The starting design is an antibody Fv modelled against a DUF3630 domain-containing protein from Campylobacterota, which it meets with all three heavy-chain CDR loops and light-chain CDR-L3.

Target: MSLLIPVDSNRRHEALLTTLDATEYWAFIELNEGQIENCTFYKEKDDINAFIETLIVQNDQEYVWQFQQEDISVLVAPTQRSIDEIVEAFLFSELHELK

Starting design: VH: EVQLVQSGAEVKKPGESLKISCKGSGYIFTFYLLGWVRQMPGKGLEWMGIIVPASGSTRYSPSFQGQVTISADKSISTAYLQWSSLKASDTAMYYCARVEPIRPGMLVFDYWGQGTLVTVSS VL: QSVLTQPPSVSGAPGQRVTISCTGSSSYIGEGGYVHWYQQLPGTAPKLLIYGNNNRASGVPDRFSGSKSGTSASLAITGLQSEDEADYYCQSKEGTTSGLVFGGGTKLTVL

The two are predicted to dock like this:
Amino acid sequence: MSLLIPVDSNRRHEALLTTLDATEYWAFIELNEGQIENCTFYKEKDDINAFIETLIVQNDQEYVWQFQQEDISVLVAPTQRSIDEIVEAFLFSELHELK
Amino acid sequence: EVQLVQSGAEVKKPGESLKISCKGSGYIFTFYLLGWVRQMPGKGLEWMGIIVPASGSTRYSPSFQGQVTISADKSISTAYLQWSSLKASDTAMYYCARVEPIRPGMLVFDYWGQGTLVTVSS
Amino acid sequence: QSVLTQPPSVSGAPGQRVTISCTGSSSYIGEGGYVHWYQQLPGTAPKLLIYGNNNRASGVPDRFSGSKSGTSASLAITGLQSEDEADYYCQSKEGTTSGLVFGGGTKLTVL
Repeated sequence: MSLLIPVDSNRRHEALLTTLDATEYWAFIELNEGQIENCTFYKEKDDINAFIETLIVQNDQEYVWQFQQEDISVLVAPTQRSIDEIVEAFLFSELHELK
Repeated sequence: EVQLVQSGAEVKKPGESLKISCKGSGYIFTFYLLGWVRQMPGKGLEWMGIIVPASGSTRYSPSFQGQVTISADKSISTAYLQWSSLKASDTAMYYCARVEPIRPGMLVFDYWGQGTLVTVSS
Repeated sequence: QSVLTQPPSVSGAPGQRVTISCTGSSSYIGEGGYVHWYQQLPGTAPKLLIYGNNNRASGVPDRFSGSKSGTSASLAITGLQSEDEADYYCQSKEGTTSGLVFGGGTKLTVL
């Protein structure tokens, strides 16, 4: 299972979720058995040559059309900002679908 | 076949500790969440909490936060519900149930254990 | 008192249709919310009937159905049978928290 998170840093313990327009790095998270198996940072989304299942965004007003064209599901993290907070919230279904 | 087998009934006194178990079989234990549900005699179902067995991360109902401890030993596909000091009001049936990750944002109890009756009386 | 409100009891004769309601605030049952239904036969553990508002669990007869509209969900049972006599619970989740909640339960009496 894979998550894509727009963040402000390329360090897992420091990176915080940004709006799409404010993205400095793309954090690509691979989950296995409810744990982060791999966390990779990319400067450009197009450098990611792996299957992206879910995009995490900061709020419901984000423009996500291009991701939806790739059949990427979009979830909103209303209060979570760190990668570990977002992953834990994802596992507990604390993130909501973008509508 | 998915099965959740719970430890046997318990008769306890107020102030005693207790740890009851739920063993999963017929599925990959670390791929699902596991929840605990209380049913007091003659009453409805109450969600107590859930655990991610792979990481040990938990979420508790506000009514049970600080009242019980939920844990898991993934090496033996077993989850636990634990009290440090039982009260008479803890007398109830306790169910474990598997939580199906059907979709992001959907938490559903798809398979249930047979229940563990806990009786706390002086 | 549960935040999901169910009638305490409903009754029907064999062969009839009954419905069981589950009403809550929009944070539980509103748009994007999911309601699940469980059957608990006397002396047994609960069993999943309906998940995600309207999907039947494996092995559940098609005379059981679920629906959701506004802040209310409904379990319908047609062709009522004596073995349907049980307690029925709805379950949902509060929006962006892990706050799972069951309805207070509905006792279905047949005849």

Every structure and outcome here is a computed prediction, unverified by measurement. Residues are numbered sequentially along each chain, not by an antibody scheme.

Heavy-chain Leu33, Ile50, Val52, Ser57 and Arg59 gather around target Phe92, a helix residue, and Arg59 also pairs with target Glu88 and Glu94. CDR-H1 lies against target Glu33, while CDR-H3 and CDR-L3 meet the loop beginning at target Ser93. Each variant is built on and compared with the baseline, the best design so far.

Where does heavy-chain Val52Ala + light-chain Tyr34Ser stand relative to the baseline?

Prediction: About level, so neither mutation is kept. In CDR-H2, alanine still touches target Phe92 but no longer reaches Leu91. The light-chain position has no steady target contact either way. Hydrogen bonds to target Glu33 and Gln35 disappear, while heavy-chain Phe31 gains contact with Gln35. The effects of the two mutations cannot be separated.

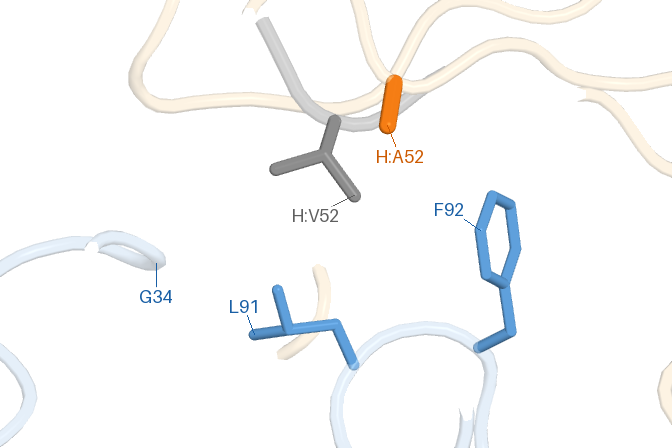
Heavy-chain Val52Ala, with the old side chain in gray, the new one in orange, and target Gly34, Leu91 and Phe92 in blue. Dashes in these pictures mark polar contacts in a single prediction; only those that persist from model to model count as bonds in the text.

What is the expected binding outcome of heavy-chain Val52Leu?

Prediction: Likely improved, and this becomes the baseline. Leucine touches target Leu91 and Phe92, just as valine does. Its extra carbon may fill this hydrophobic patch more snugly, although the preceding alanine variant suggests that size alone does not set the outcome.

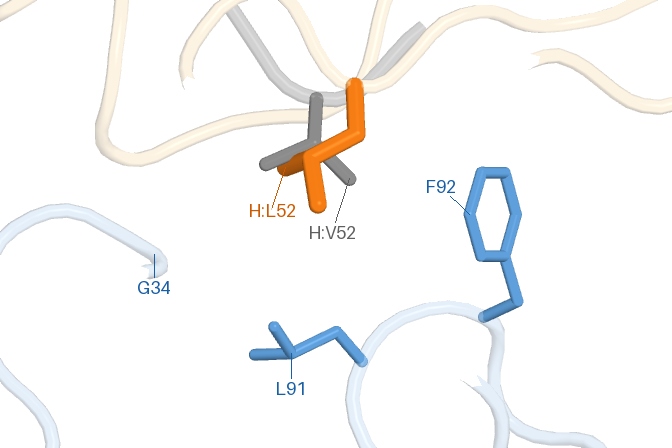
Heavy-chain Val52Leu beside target Gly34, Leu91 and Phe92.

Would one anticipate heavy-chain Arg59Leu to bind less well than the baseline?

Prediction: Yes, far weaker binding is expected. This CDR-H2 arginine lies against target Phe92 and forms salt bridges with Glu88 and Glu94. Leucine offers those carboxylates no charge, a likely reason for the loss, and the variant has no reliable modelled placement.

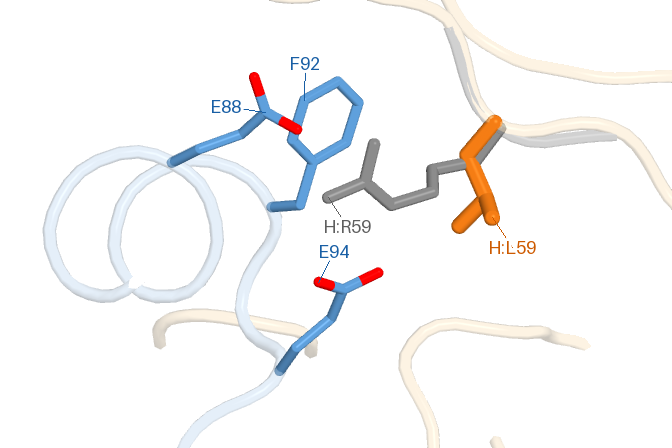
Heavy-chain Arg59Leu, laid onto the earlier design's pose, with target Glu88, Phe92 and Glu94.

Compared with the baseline, does heavy-chain Thr58Ile improve binding?

Prediction: No, modelled binding is on a par, and threonine stays. Either residue at this CDR-H2 position only grazes target Phe92, so a more hydrophobic side chain probably has little to work with.

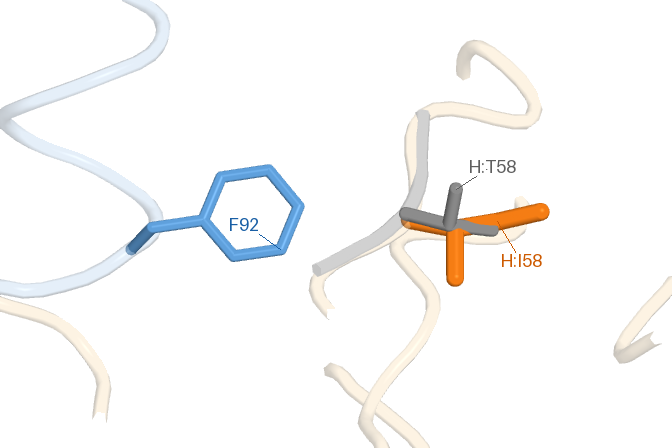
Heavy-chain Thr58Ile near target Phe92.

Which binds more tightly, heavy-chain Arg59Met or the baseline?

Prediction: The baseline, by a wide computed margin. Methionine is long and flexible like arginine, but cannot form salt bridges with target Glu88 and Glu94. The variant's position on the target is uncertain, and length without charge appears insufficient.

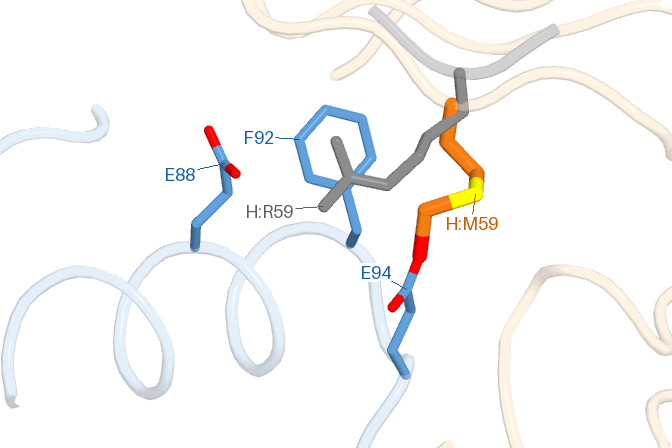
Heavy-chain Arg59Met with target Glu88, Phe92 and Glu94.

Does heavy-chain Phe31Ala make this a better binder?

Prediction: Yes, it is predicted to be far better, and the mutation is carried forward. In CDR-H1, the phenylalanine presses against target Glu33, whereas alanine only brushes Glu33 and Gly34. Heavy-chain Arg59 loses its packing against target Glu88 but keeps the salt bridge. These lost contacts do not themselves explain the gain. Possibly the bulky ring crowds the target loop or screens its carboxylate from water.

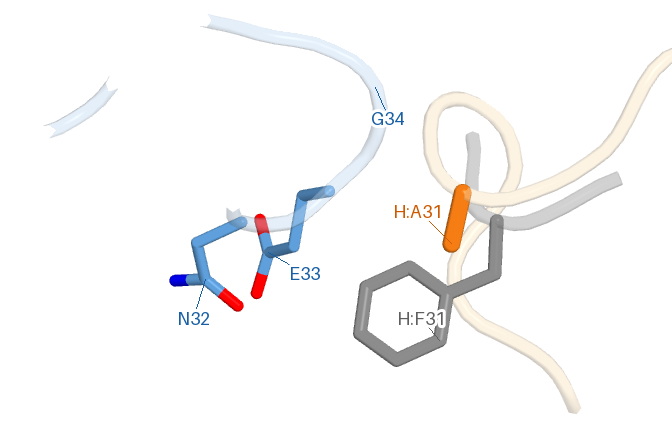
Heavy-chain Phe31Ala beside target Asn32, Glu33 and Gly34.

Where does heavy-chain Pro104Arg stand against the baseline?

Prediction: Roughly level, so proline remains. This CDR-H3 position trades contact with target Leu75 for contact with Phe90, and the backbone of heavy-chain Arg103 loses a hydrogen bond to target Ser93. The gains and losses may simply cancel.

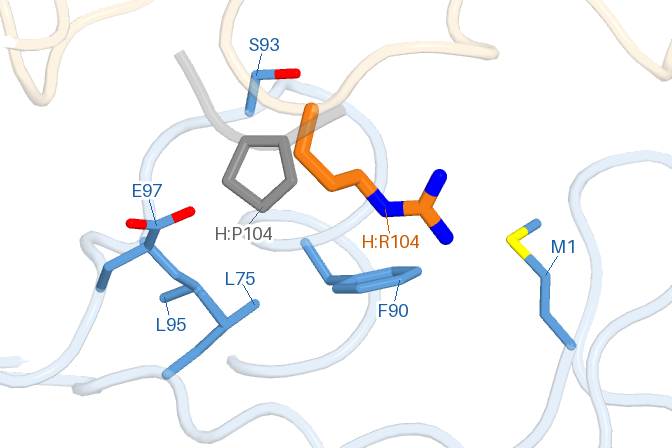
Heavy-chain Pro104Arg with target residues including Leu75, Phe90 and Ser93.

What binding outcome is expected from heavy-chain Arg59Ser?

Prediction: Likely severely impaired, and the baseline stands. No dependable bound arrangement emerges. Serine is polar, but presumably too short to replace arginine's packing against target Phe92, and it has no charge for Glu88 and Glu94.

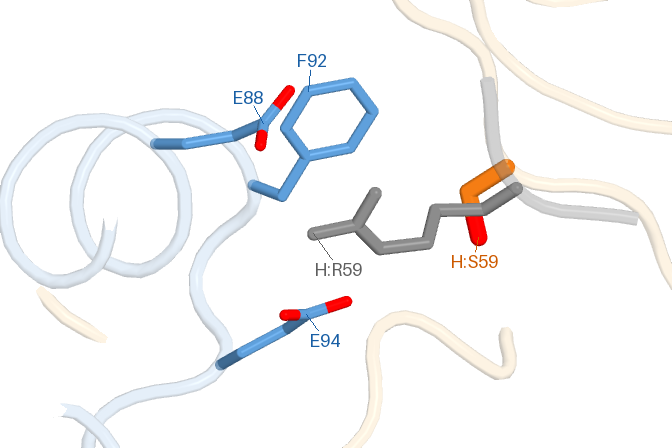
Heavy-chain Arg59Ser with target Glu88, Phe92 and Glu94.

Would one expect weaker binding from heavy-chain Arg59Thr than from the baseline?

Prediction: Yes, much weaker binding is anticipated, so arginine stays. Threonine adds a methyl group to serine but still lacks the reach and charge that arginine brings to target Glu88 and Glu94. This explanation is an inference, since the variant cannot be placed with confidence.

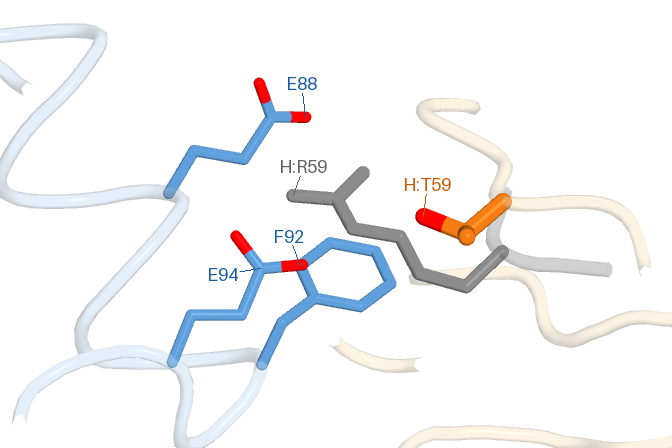
Heavy-chain Arg59Thr with target Glu88, Phe92 and Glu94.

Does heavy-chain Ala54His improve binding over the baseline?

Prediction: No, computed binding declines, and the mutation is dropped. This CDR-H2 alanine nestles against target Gly34 and Gln35, with a hydrogen bond from its backbone to Gln35. Histidine touches and hydrogen-bonds to Gln35, but loses the backbone bond and the Gly34 contact. The larger ring may prevent the loops from approaching closely.

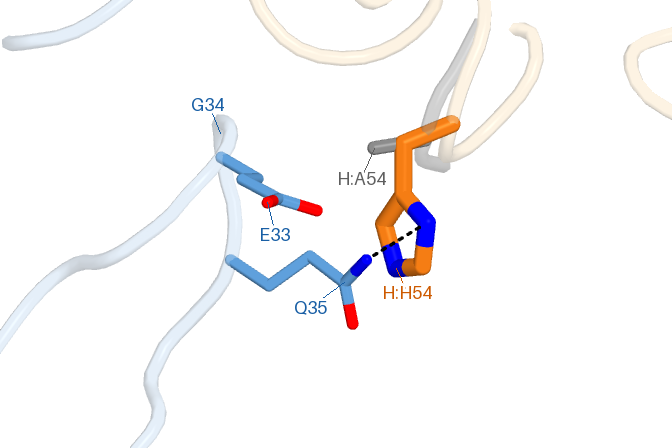
Heavy-chain Ala54His beside target Glu33, Gly34 and Gln35.

Of heavy-chain Ala54Leu and the baseline, which binds more tightly?

Prediction: The baseline is expected to bind far more tightly. Leucine touches target Gln35 but loses both the Gly34 contact and the backbone hydrogen bond. Heavy-chain Ala31 gains contact with target Glu33, but heavy-chain Leu52 leaves target Leu91 and heavy-chain Arg103 loses its bond to target Ser93. Bulk again seems unwelcome, and leucine lacks the polar atoms that may partly compensate in histidine.

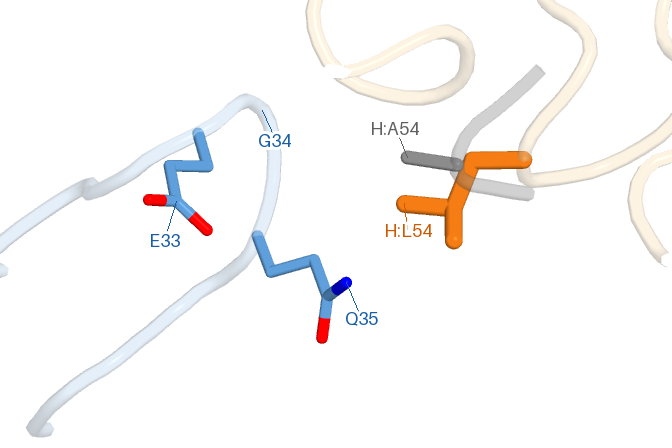
Heavy-chain Ala54Leu beside target Glu33, Gly34 and Gln35.

Does heavy-chain Arg103Asn make a better binder?

Prediction: No, it looks about the same and is not kept. In CDR-H3, arginine's backbone bonds to target Ser93. Asparagine instead bonds to the backbone of target Phe90 and rests against Leu75, Phe90 and Ser93. Neighbouring heavy-chain residues gain contacts too, while light-chain Ser98 loses packing against target Glu94. A busier interface is not necessarily a better one.

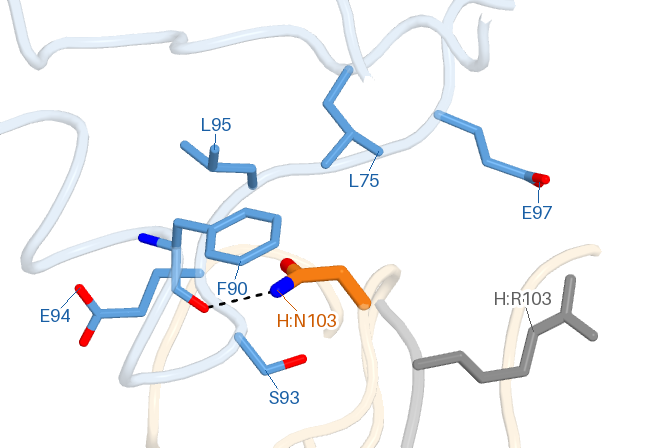
Heavy-chain Arg103Asn with target residues including Leu75, Phe90, Ser93 and Glu97.

Where does light-chain Ser98Phe stand relative to the baseline?

Prediction: Behind it, so serine remains. This CDR-L3 serine hydrogen-bonds to target Glu94. Phenylalanine touches target Phe92 and Glu94 but has no hydroxyl for that bond. Heavy-chain Gly105 also loses its backbone bond to target Ser93, and light-chain Thr96 its contact with target His96. The added packing apparently does not repay these losses.

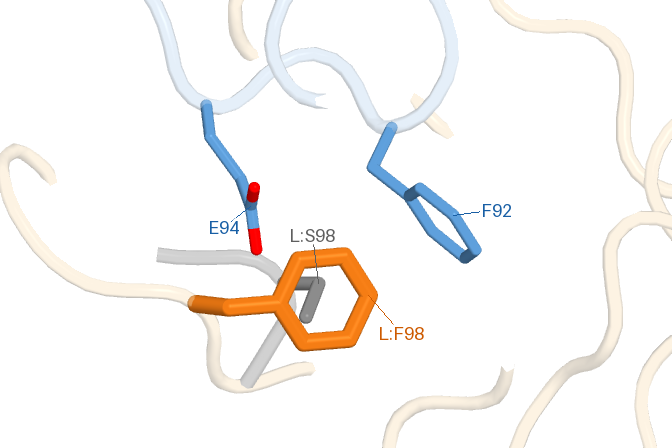
Light-chain Ser98Phe beside target Phe92 and Glu94.

What is the expected effect of heavy-chain Arg59Lys on binding?

Prediction: Likely impaired, leaving the baseline unchanged. Lysine keeps the contact with target Phe92 and the salt bridge to Glu94, but loses the bridge to Glu88. The penalty is smaller than with the uncharged replacements. This suggests that positive charge does part of the job, while arginine's broad guanidinium group lets it span both glutamates.

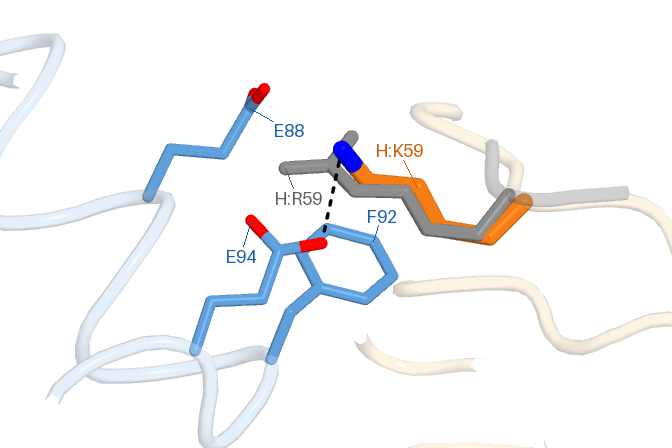
Heavy-chain Arg59Lys with target Glu88, Phe92 and Glu94.

Would one anticipate heavy-chain Pro101Gln to bind less well than the baseline?

Prediction: No, better binding is expected, and this becomes the baseline. The CDR-H3 proline only skims target Leu91. Glutamine lies against target Ser93 and hydrogen-bonds to it and to the backbone of Phe90. Elsewhere, heavy-chain Thr30 gains a bond to the backbone of target Glu33, and heavy-chain Arg103 loses its bond to target Ser93. The amide plausibly helps by satisfying polar groups that proline cannot.

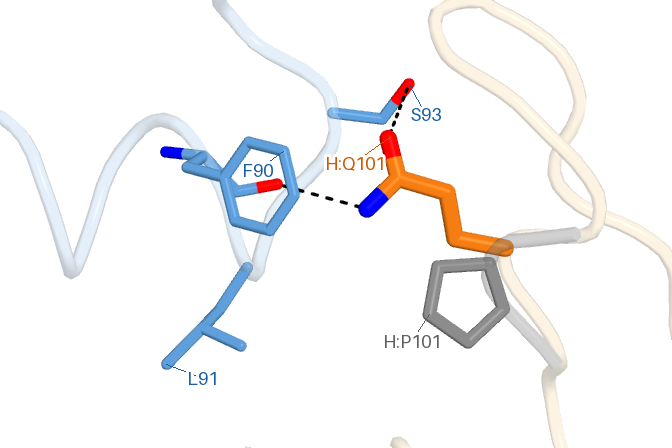
Heavy-chain Pro101Gln with target Phe90, Leu91 and Ser93.

Compared with the baseline, does light-chain Gly95Glu + Thr96Gly improve binding?

Prediction: Yes, modelled binding improves, and both CDR-L3 mutations are kept. Where Gly95 hardly reaches target Ser93, glutamate rests against target His96 and forms a salt bridge with Lys99. Glycine at position 96 gives up threonine's packing against that histidine and only brushes the loop. Light-chain Ser98 gains contact with target Phe92, while heavy-chain Thr30 loses its bond to target Glu33. The charge pair may help, as may glycine's flexibility, but neither mutation is tested alone.

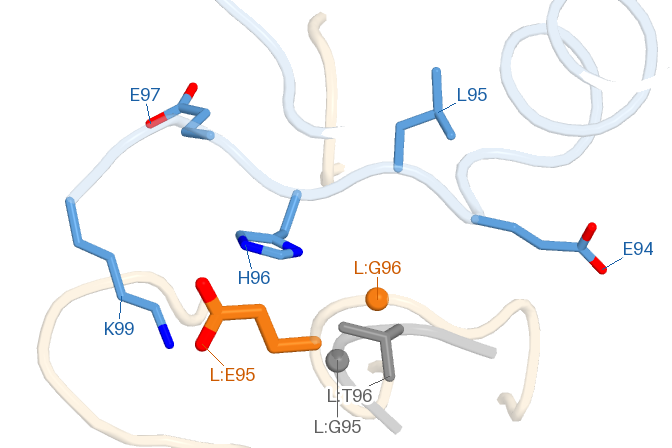
Light-chain Gly95Glu + Thr96Gly with target Glu94, Leu95, His96, Glu97 and Lys99.

The best design overall carries heavy-chain Phe31Ala + Val52Leu + Pro101Gln and light-chain Gly95Glu + Thr96Gly. It is predicted to bind far better than the start, with a confidently modelled interface.

Final design: VH: EVQLVQSGAEVKKPGESLKISCKGSGYIFTAYLLGWVRQMPGKGLEWMGIILPASGSTRYSPSFQGQVTISADKSISTAYLQWSSLKASDTAMYYCARVEQIRPGMLVFDYWGQGTLVTVSS VL: QSVLTQPPSVSGAPGQRVTISCTGSSSYIGEGGYVHWYQQLPGTAPKLLIYGNNNRASGVPDRFSGSKSGTSASLAITGLQSEDEADYYCQSKEEGTSGLVFGGGTKLTVL

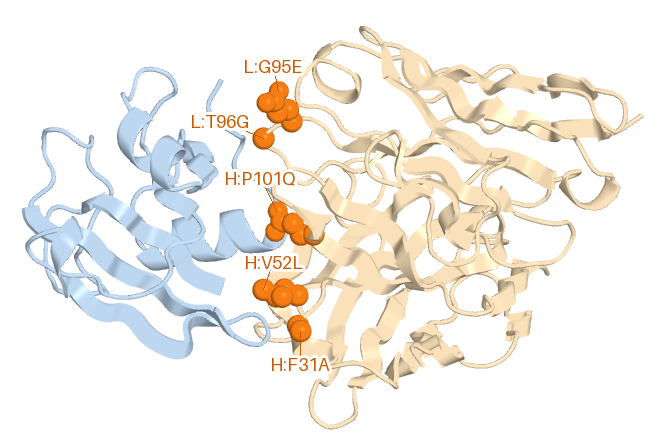
The whole final complex, with the target in pale blue, the binder in pale orange, and side chains that differ from the start as orange spheres.

For this target, the predictions favor a hydrophobic cradle around Phe92, built from heavy-chain Leu33, Ile50 and Leu52, with Leu52 also reaching target Leu91. Beside it they favor arginine at heavy-chain 59, bridging target Glu88 and Glu94. Along the adjoining stretch they favor polar partners: glutamine at heavy-chain 101 for target Ser93 and the Phe90 backbone, serine at light-chain 98 for target Glu94, and the light-chain Glu95 and Gly96 pair near target His96 and Lys99.

Facing target Glu33 to Gln35, the predictions favor small side chains, with alanine at heavy-chain 31 and 54. They argue against bulk at those positions, phenylalanine at light-chain 98, and every tested replacement of heavy-chain Arg59, especially the uncharged ones. The mutations tried at heavy-chain 58, 103 and 104 make little predicted difference.